# Reshaping a minibinder against dihydroneopterin aldolase

The target is 7,8-dihydroneopterin aldolase from Moraxella lincolnii: MLYPTEEDVIIIDGLRVDAIIGIDDWERVMTQAIIIDMALFTDVTDVAQTQDLSQGVNYKAVCEQVSKWVQDKKFELLETLVEYVSRQLLDNWPISKVSIRAVKPNAITLADAVGVQITRKPSA

The starting design is a 65-residue minibinder: GIREEIATLIAAARRFLARGVPEGEYPARLFLEHFQAQAARERPDPETVRERKEAFVRHLARYPQ

Modelled complex:
Amino acid sequence: MLYPTEEDVIIIDGLRVDAIIGIDDWERVMTQAIIIDMALFTDVTDVAQTQDLSQGVNYKAVCEQVSKWVQDKKFELLETLVEYVSRQLLDNWPISKVSIRAVKPNAITLADAVGVQITRKPSA
Amino acid sequence: GIREEIATLIAAARRFLARGVPEGEYPARLFLEHFQAQAARERPDPETVRERKEAFVRHLARYPQ
Repeated sequence: MLYPTEEDVIIIDGLRVDAIIGIDDWERVMTQAIIIDMALFTDVTDVAQTQDLSQGVNYKAVCEQVSKWVQDKKFELLETLVEYVSRQLLDNWPISKVSIRAVKPNAITLADAVGVQITRKPSA
Repeated sequence: GIREEIATLIAAARRFLARGVPEGEYPARLFLEHFQAQAARERPDPETVRERKEAFVRHLARYPQ
């Protein structure tokens, strides 16, 4: 699905991470599926002109790093997860804005997924 | 042994799911999946199985019927 935006954006949809998430005792001893969508706002002009991905945002590297952070941190709340990941992305890549959505598929019988989405910019 | 214990846990998780308790369904699905994953390992991890069994017993106690 195209994002309705006039800004350059790198899209990562449907990144699946199996990780510890939640506060309940059963949640702390078993992984759960988390589906993460990210919009990484960054000017892609230089990469397009130089054909040199090392100067921009490598989305494979982002997927690997986000997966590692989420698995290593064992977050209690999805809100904390998305806040941490957005801050780390802004600090480690040349990204002017990030939107991140994290959901647990099928965790509530009445819903296909439940979760949280935030948008963040670099700190002032 | 550990394989017989895992098989008992799998059967218990299936019995719980068959009760149709909405609030307990998602945790029970996770327990079943994770016990099945341990059963599929060449060498199940006894500490992991013990921790999950303890949490599973507490889950069952929340829905005593």

The site centers on the target's helical residues Asp25, Trp26 and Val29, followed by Met30 and Thr31 in a loop and Gln32 in a strand. Another loop contributes Asn106, Ala107 and Thr109. The binder faced this surface with its second and third helices. All structures and binding outcomes here come from computation, not measurement.

Each trial added substitutions to the baseline, the best design up to that point.

## Trial 1: His34Gln, Arg52Leu, Arg58Asp

The binder took glutamine in place of His34, leucine in place of Arg52 and aspartate in place of Arg58. His34 had hydrogen-bonded to target Thr31, Arg52 to the target's Val29 backbone, and Arg58 had paired with target Asp25.

Predicted binding was greatly reduced. Those bonds vanished, as did binder Arg62's salt bridge. Asp58 probably repelled the like-charged target Asp25.

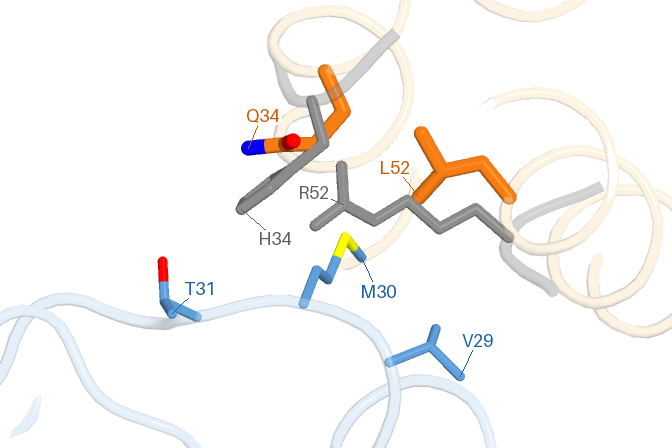
Gln34 and Leu52 near target Val29, Met30 and Thr31, with old side chains gray, new ones orange and target residues blue. Throughout, dashed lines are the polar contacts of just the one model drawn; some don't hold up in repeat predictions, and the text doesn't count them.

## Trial 2: Glu25Gln, Leu30Val, Phe31Tyr

Next came glutamine in place of Glu25, valine in place of Leu30 and tyrosine in place of Phe31. Glu25 had grazed target Thr109, while the other two lay against target Trp26 and Met30.

This was a far poorer predicted binder and could not be placed reliably. A shorter side chain and an added hydroxyl may have spoiled the nonpolar fit.

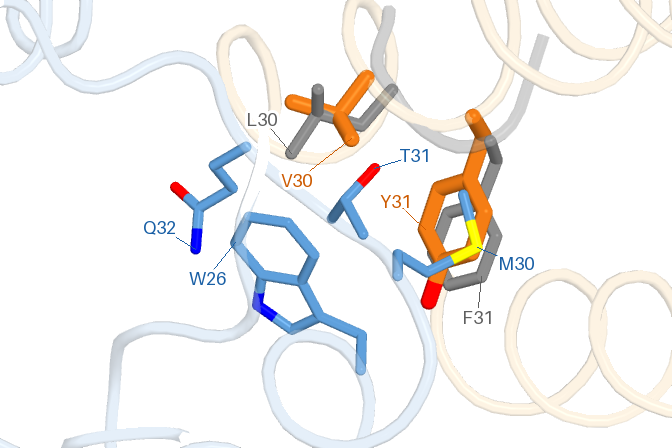
Val30 and Tyr31 beside target Trp26, Met30 and Gln32.

## Trial 3: Thr48Tyr, Arg50Glu, Arg52Leu

Helix 3 received tyrosine in place of Thr48, glutamate in place of Arg50 and leucine in place of Arg52. Only Arg52 had engaged the target steadily, at Val29 and Met30.

Predicted binding improved, and all three substitutions entered the baseline. Tyr48 took over hydrogen bonding to the target's Val29 backbone, Leu52 rested on target Met30, and Glu50 made no lasting contact. Binder Ala55 slipped off target Trp26. Tyrosine's reach plausibly freed position 52 to be purely nonpolar, though no substitution was tested alone.

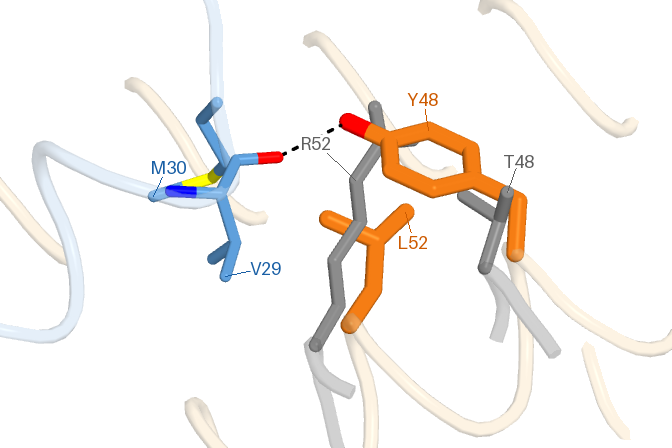
Tyr48 and Leu52 with target Val29 and Met30.

## Trial 4: Phe31Arg, Arg62Met

This trial put arginine in place of Phe31, which had covered target Trp26 and Met30, and methionine in place of Arg62, a partner of target Asp25.

The pair was predicted to diminish binding sharply, and no dependable binding mode emerged. Adding charge to a greasy patch and removing it beside an acid could both have hurt.

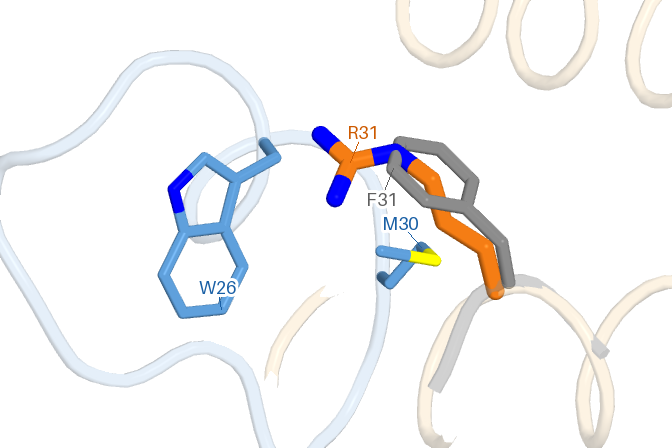
Arg31, overlaid on the baseline's pose, near target Trp26 and Met30.

## Trial 5: Ala55Val, Phe56Leu

The substitutions were valine in place of Ala55, which only brushed target Val29, and leucine in place of Phe56, which had no stable target contact.

The result was a better predicted binder and became the baseline. Val55 nestled against target Asp25, Trp26 and Val29, probably filling space that alanine left open. Leu56 stayed off the interface, but an indirect contribution remains possible.

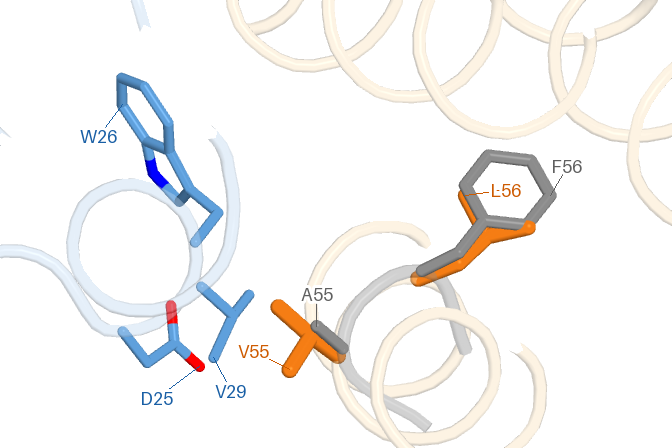
Val55 and Leu56 with target Asp25, Trp26 and Val29.

## Trial 6: Pro27Ile, Leu30Met, Val55Ser

Here the binder had isoleucine in place of Pro27, methionine in place of Leu30 and serine in place of Val55. All three originals had touched target Trp26, with Leu30 also reaching target Met30 and Gln32.

By the score, the variant was far inferior. The new methionine kept only target Trp26, and Ser55 merely skimmed the target, suggesting looser packing on both helices.

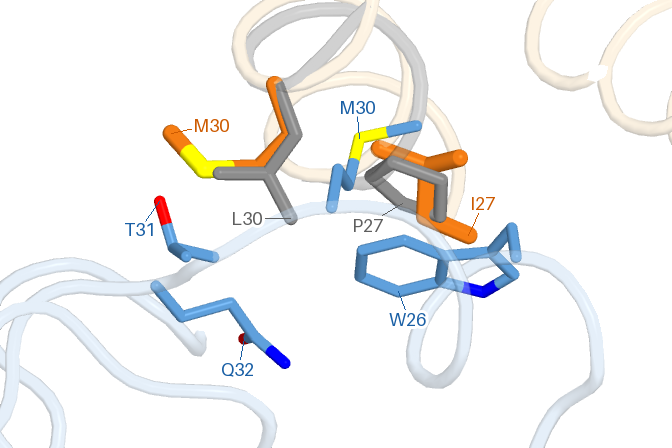
Binder Ile27 and Met30 beside target Trp26, Met30 and Gln32.

## Trial 7: Leu30Gln, Arg62Lys

Glutamine went in place of Leu30, which spanned target Trp26, Met30 and Gln32, and lysine in place of Arg62, which paired with target Asp25.

Predicted binding fell steeply. Gln30 touched only target Trp26, and Lys62 formed no salt bridge. Positive charge alone may not replace arginine's reach and geometry.

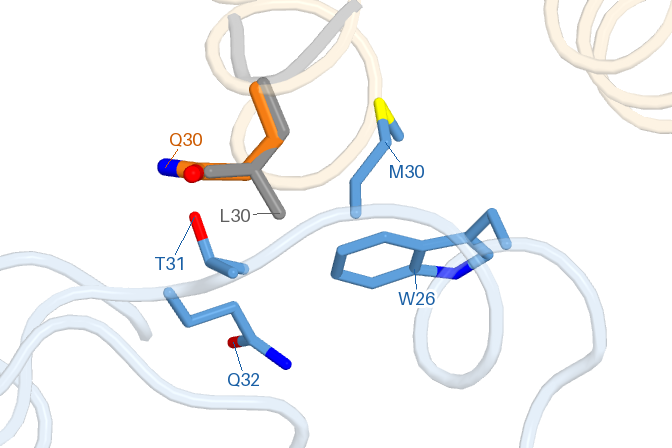
Gln30 among target Trp26, Met30 and Gln32.

## Trial 8: Pro27Glu, Leu30Met, Val55Ala

This variant carried glutamate in place of Pro27, methionine in place of Leu30 and alanine in place of Val55, all former neighbors of target Trp26.

It was a much poorer predicted binder. Glu27 gained a hydrogen bond to that tryptophan, but Ala55 and binder Phe31 lost contact with it, and both salt bridges to target Asp25 broke. The new bond apparently could not offset these losses.

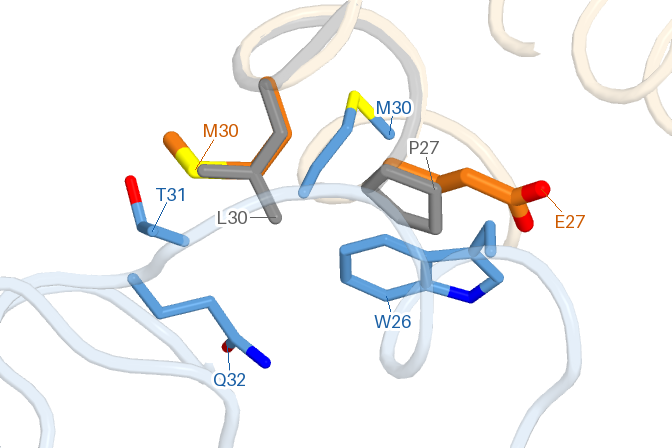
Binder Glu27 and Met30 near target Trp26, Met30 and Gln32.

## Trial 9: Tyr26His, Leu52Arg

The trial combined histidine in place of Tyr26 with arginine in place of Leu52. Tyr26 had lain against target Trp26, Asn106 and Ala107 and hydrogen-bonded to target Gln32. Leu52 had touched target Met30.

Predicted binding was severely reduced, and the binder's position was uncertain. The starting design had accommodated Arg52, so the smaller ring at 26 is the likelier cause.

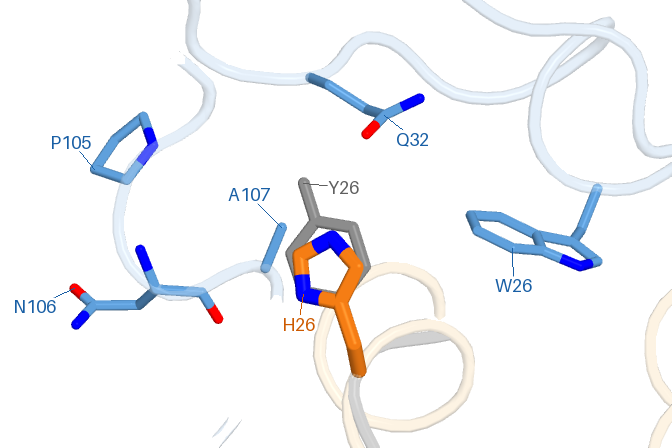
His26, overlaid on the baseline's pose, near target Trp26, Gln32 and Asn106.

## Trial 10: His34Ser, Tyr48Ile

Serine came in place of His34 and isoleucine in place of Tyr48. The originals had hydrogen-bonded to target Thr31 and the target's Val29 backbone, respectively.

These substitutions were predicted to diminish binding greatly. Neither position kept its bonds, presumably because serine is too short and isoleucine has no polar group.

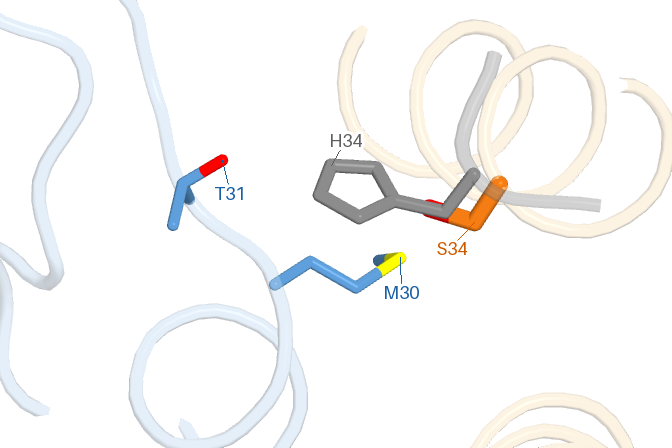
Ser34 beside target Met30 and Thr31.

## Trial 11: Tyr26Leu, Phe31Trp

The binder received leucine in place of Tyr26, which linked target Trp26, Gln32, Asn106 and Ala107, and tryptophan in place of Phe31, which met target Trp26 and Met30.

The design proved far inferior by the score. Trp31 kept phenylalanine's partners, but Leu26 lost target Gln32 and Asn106, pointing to a need for tyrosine's ring and hydroxyl.

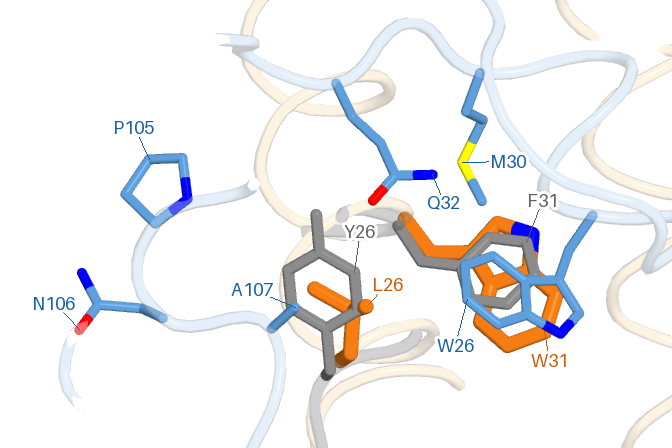
Leu26 and Trp31 with target Trp26, Met30, Gln32 and Ala107.

## Trial 12: Glu51Gln, Val55Ile, Arg58Tyr

Helix 3 took glutamine in place of Glu51, isoleucine in place of Val55 and tyrosine in place of Arg58. Glu51 and Val55 had touched target Val29, and Val55 and Arg58 target Asp25.

Predicted binding dropped a long way. Gln51 held its contact, but Ile55 left target Asp25 and both salt bridges disappeared, probably the main cost.

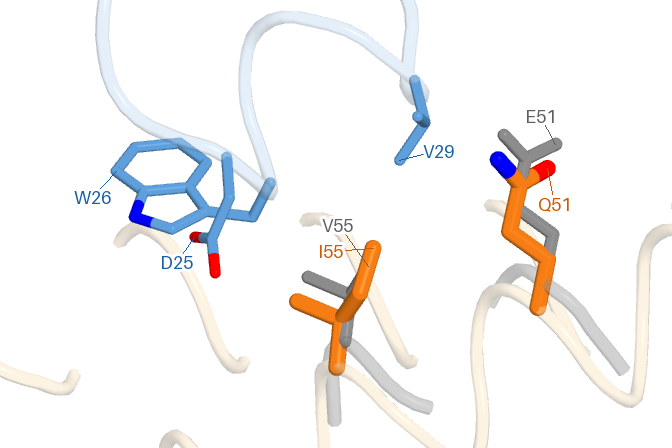
Gln51 and Ile55 near target Asp25, Trp26 and Val29.

## Trial 13: Arg3Asp, Ile10Glu, Tyr26His

This trial used aspartate in place of Arg3, glutamate in place of Ile10 and histidine in place of Tyr26. The first two, in helix 1, had no steady partners on the target, whereas Tyr26 sat between target Trp26 and Asn106.

A far poorer predicted binder resulted, with no convincing placement. His26 is again suspect, although Glu10 might also have disturbed the fold.

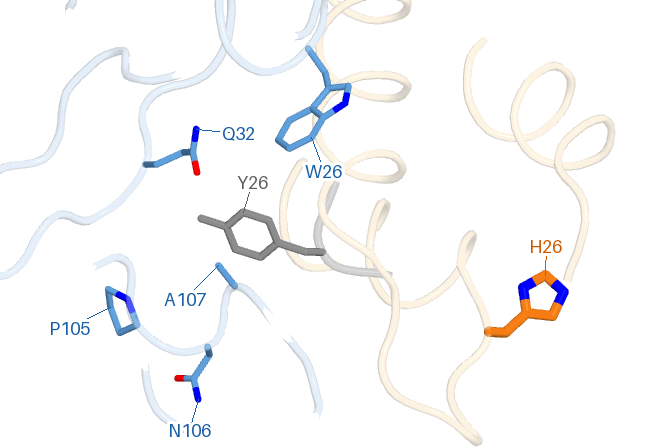
His26, superimposed on the baseline's pose, with target Trp26, Gln32 and Ala107.

## Trial 14: Pro27Ala, Leu30Ser, Phe31Leu

Helix 2 received alanine in place of Pro27, serine in place of Leu30 and leucine in place of Phe31. Together the originals had surrounded target Trp26.

Predicted binding was much reduced. Ser30 lost target Met30 and Gln32, and Leu31 lost target Trp26. The smaller side chains likely left the patch underfilled.

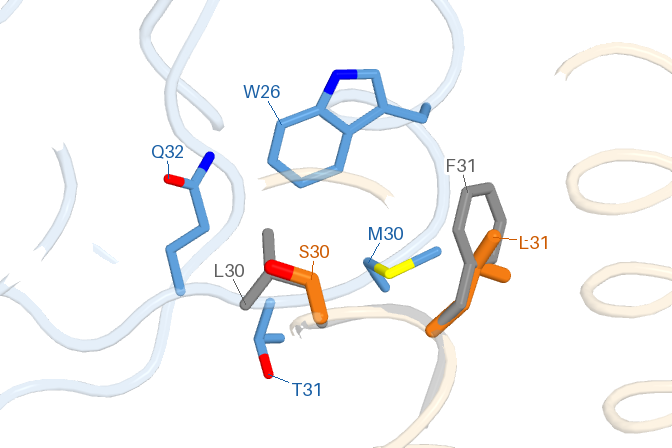
Ser30 and Leu31 beside target Trp26, Met30 and Gln32.

## Trial 15: Leu30Gln, Arg58Met

The variant had glutamine in place of Leu30, a contact of target Trp26, Met30 and Gln32, and methionine in place of Arg58, a partner of target Asp25.

It was markedly inferior by the score. Gln30 missed target Gln32. Met58 touched the aspartate but could not pair with its charge, and binder Arg62's bridge went too, suggesting that it depends on Arg58.

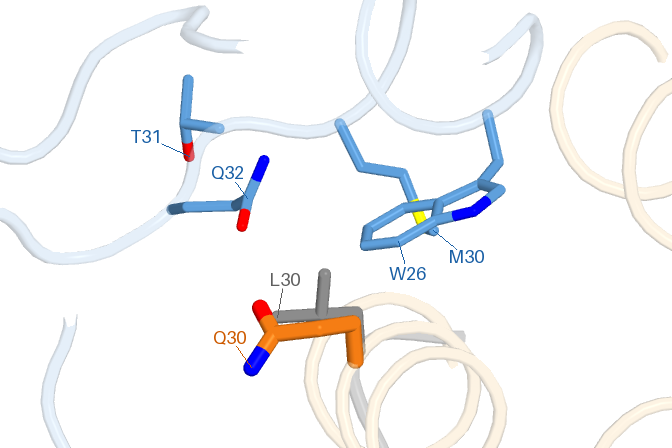
Gln30 facing target Trp26, Met30 and Gln32.

## Trial 16: Pro27Met, Leu52Val

Methionine went in place of Pro27, which touched target Trp26, and valine in place of Leu52, which touched target Met30.

Predicted binding suffered badly. Both replacements kept those partners, and binder Val55 gained target Met30. However, binder Leu30 lost target Met30 and Gln32, and binder Glu25 lost a hydrogen bond to target Thr109. Helix 2 may have shifted.

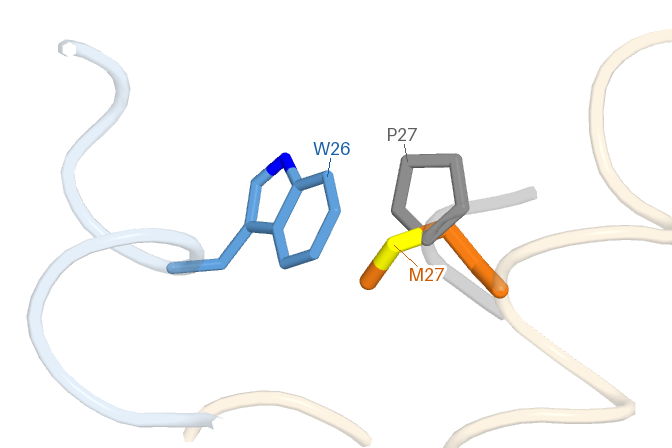
Met27 against target Trp26.

## Trial 17: Tyr26Arg, Pro27Asn

The binder took arginine in place of Tyr26 and asparagine in place of Pro27, both of which had rested on target Trp26.

This was a much poorer predicted binder. Asn27 still touched the tryptophan, and Arg26 hydrogen-bonded to target Gln32 and the Asn106 backbone. Yet Arg26 left the tryptophan, and binder Glu25 and Arg29 lost their hydrogen bonds. Polar contacts seemingly could not replace aromatic packing.

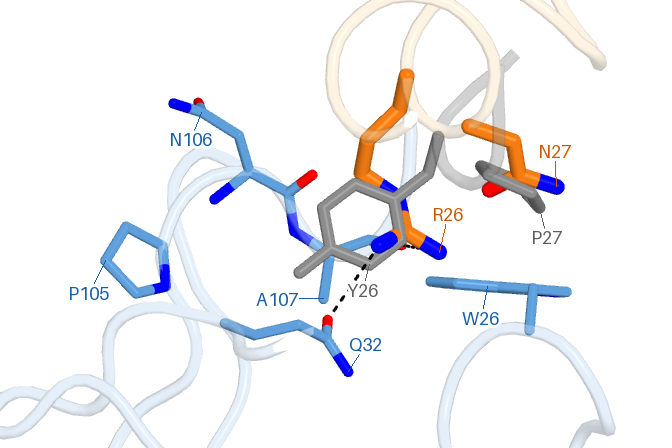
Arg26 and Asn27 near target Trp26, Gln32 and Asn106.

## The resulting design

The best design came from trial 5 and carried Tyr48, Glu50, Leu52, Val55 and Leu56. It was a far better predicted binder than the start, with a confidently modelled interface.

Its sequence is: GIREEIATLIAAARRFLARGVPEGEYPARLFLEHFQAQAARERPDPEYVEELKEVLVRHLARYPQ

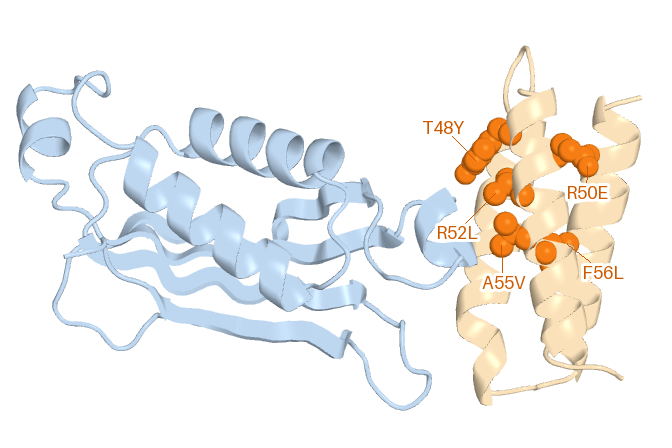
The final complex, with the target pale blue, the binder pale orange and side chains that differ from the start as orange spheres.

## What this target wants

The predictions favor a snug nonpolar cover for target Trp26, Val29 and Met30. The binder supplied it with aromatic Tyr26 and Phe31, compact Pro27 and Val55, and leucines at 30 and 52. Shape seems to matter, since even methionine at 30 failed to reach target Gln32.

Around that core, they favor polar side chains that reach specific partners: Tyr26 to target Gln32, His34 to target Thr31, Tyr48 to the target's Val29 backbone, and Glu25 and Arg29 to target Thr109 and Asn106. Arginines at both 58 and 62 suit target Asp25.

Substitutions were always tested together, so individual preferences are inferences. Still, the predictions argue against shrinking the core side chains or making them more polar, replacing Tyr26 or Pro27, and removing either arginine beside target Asp25.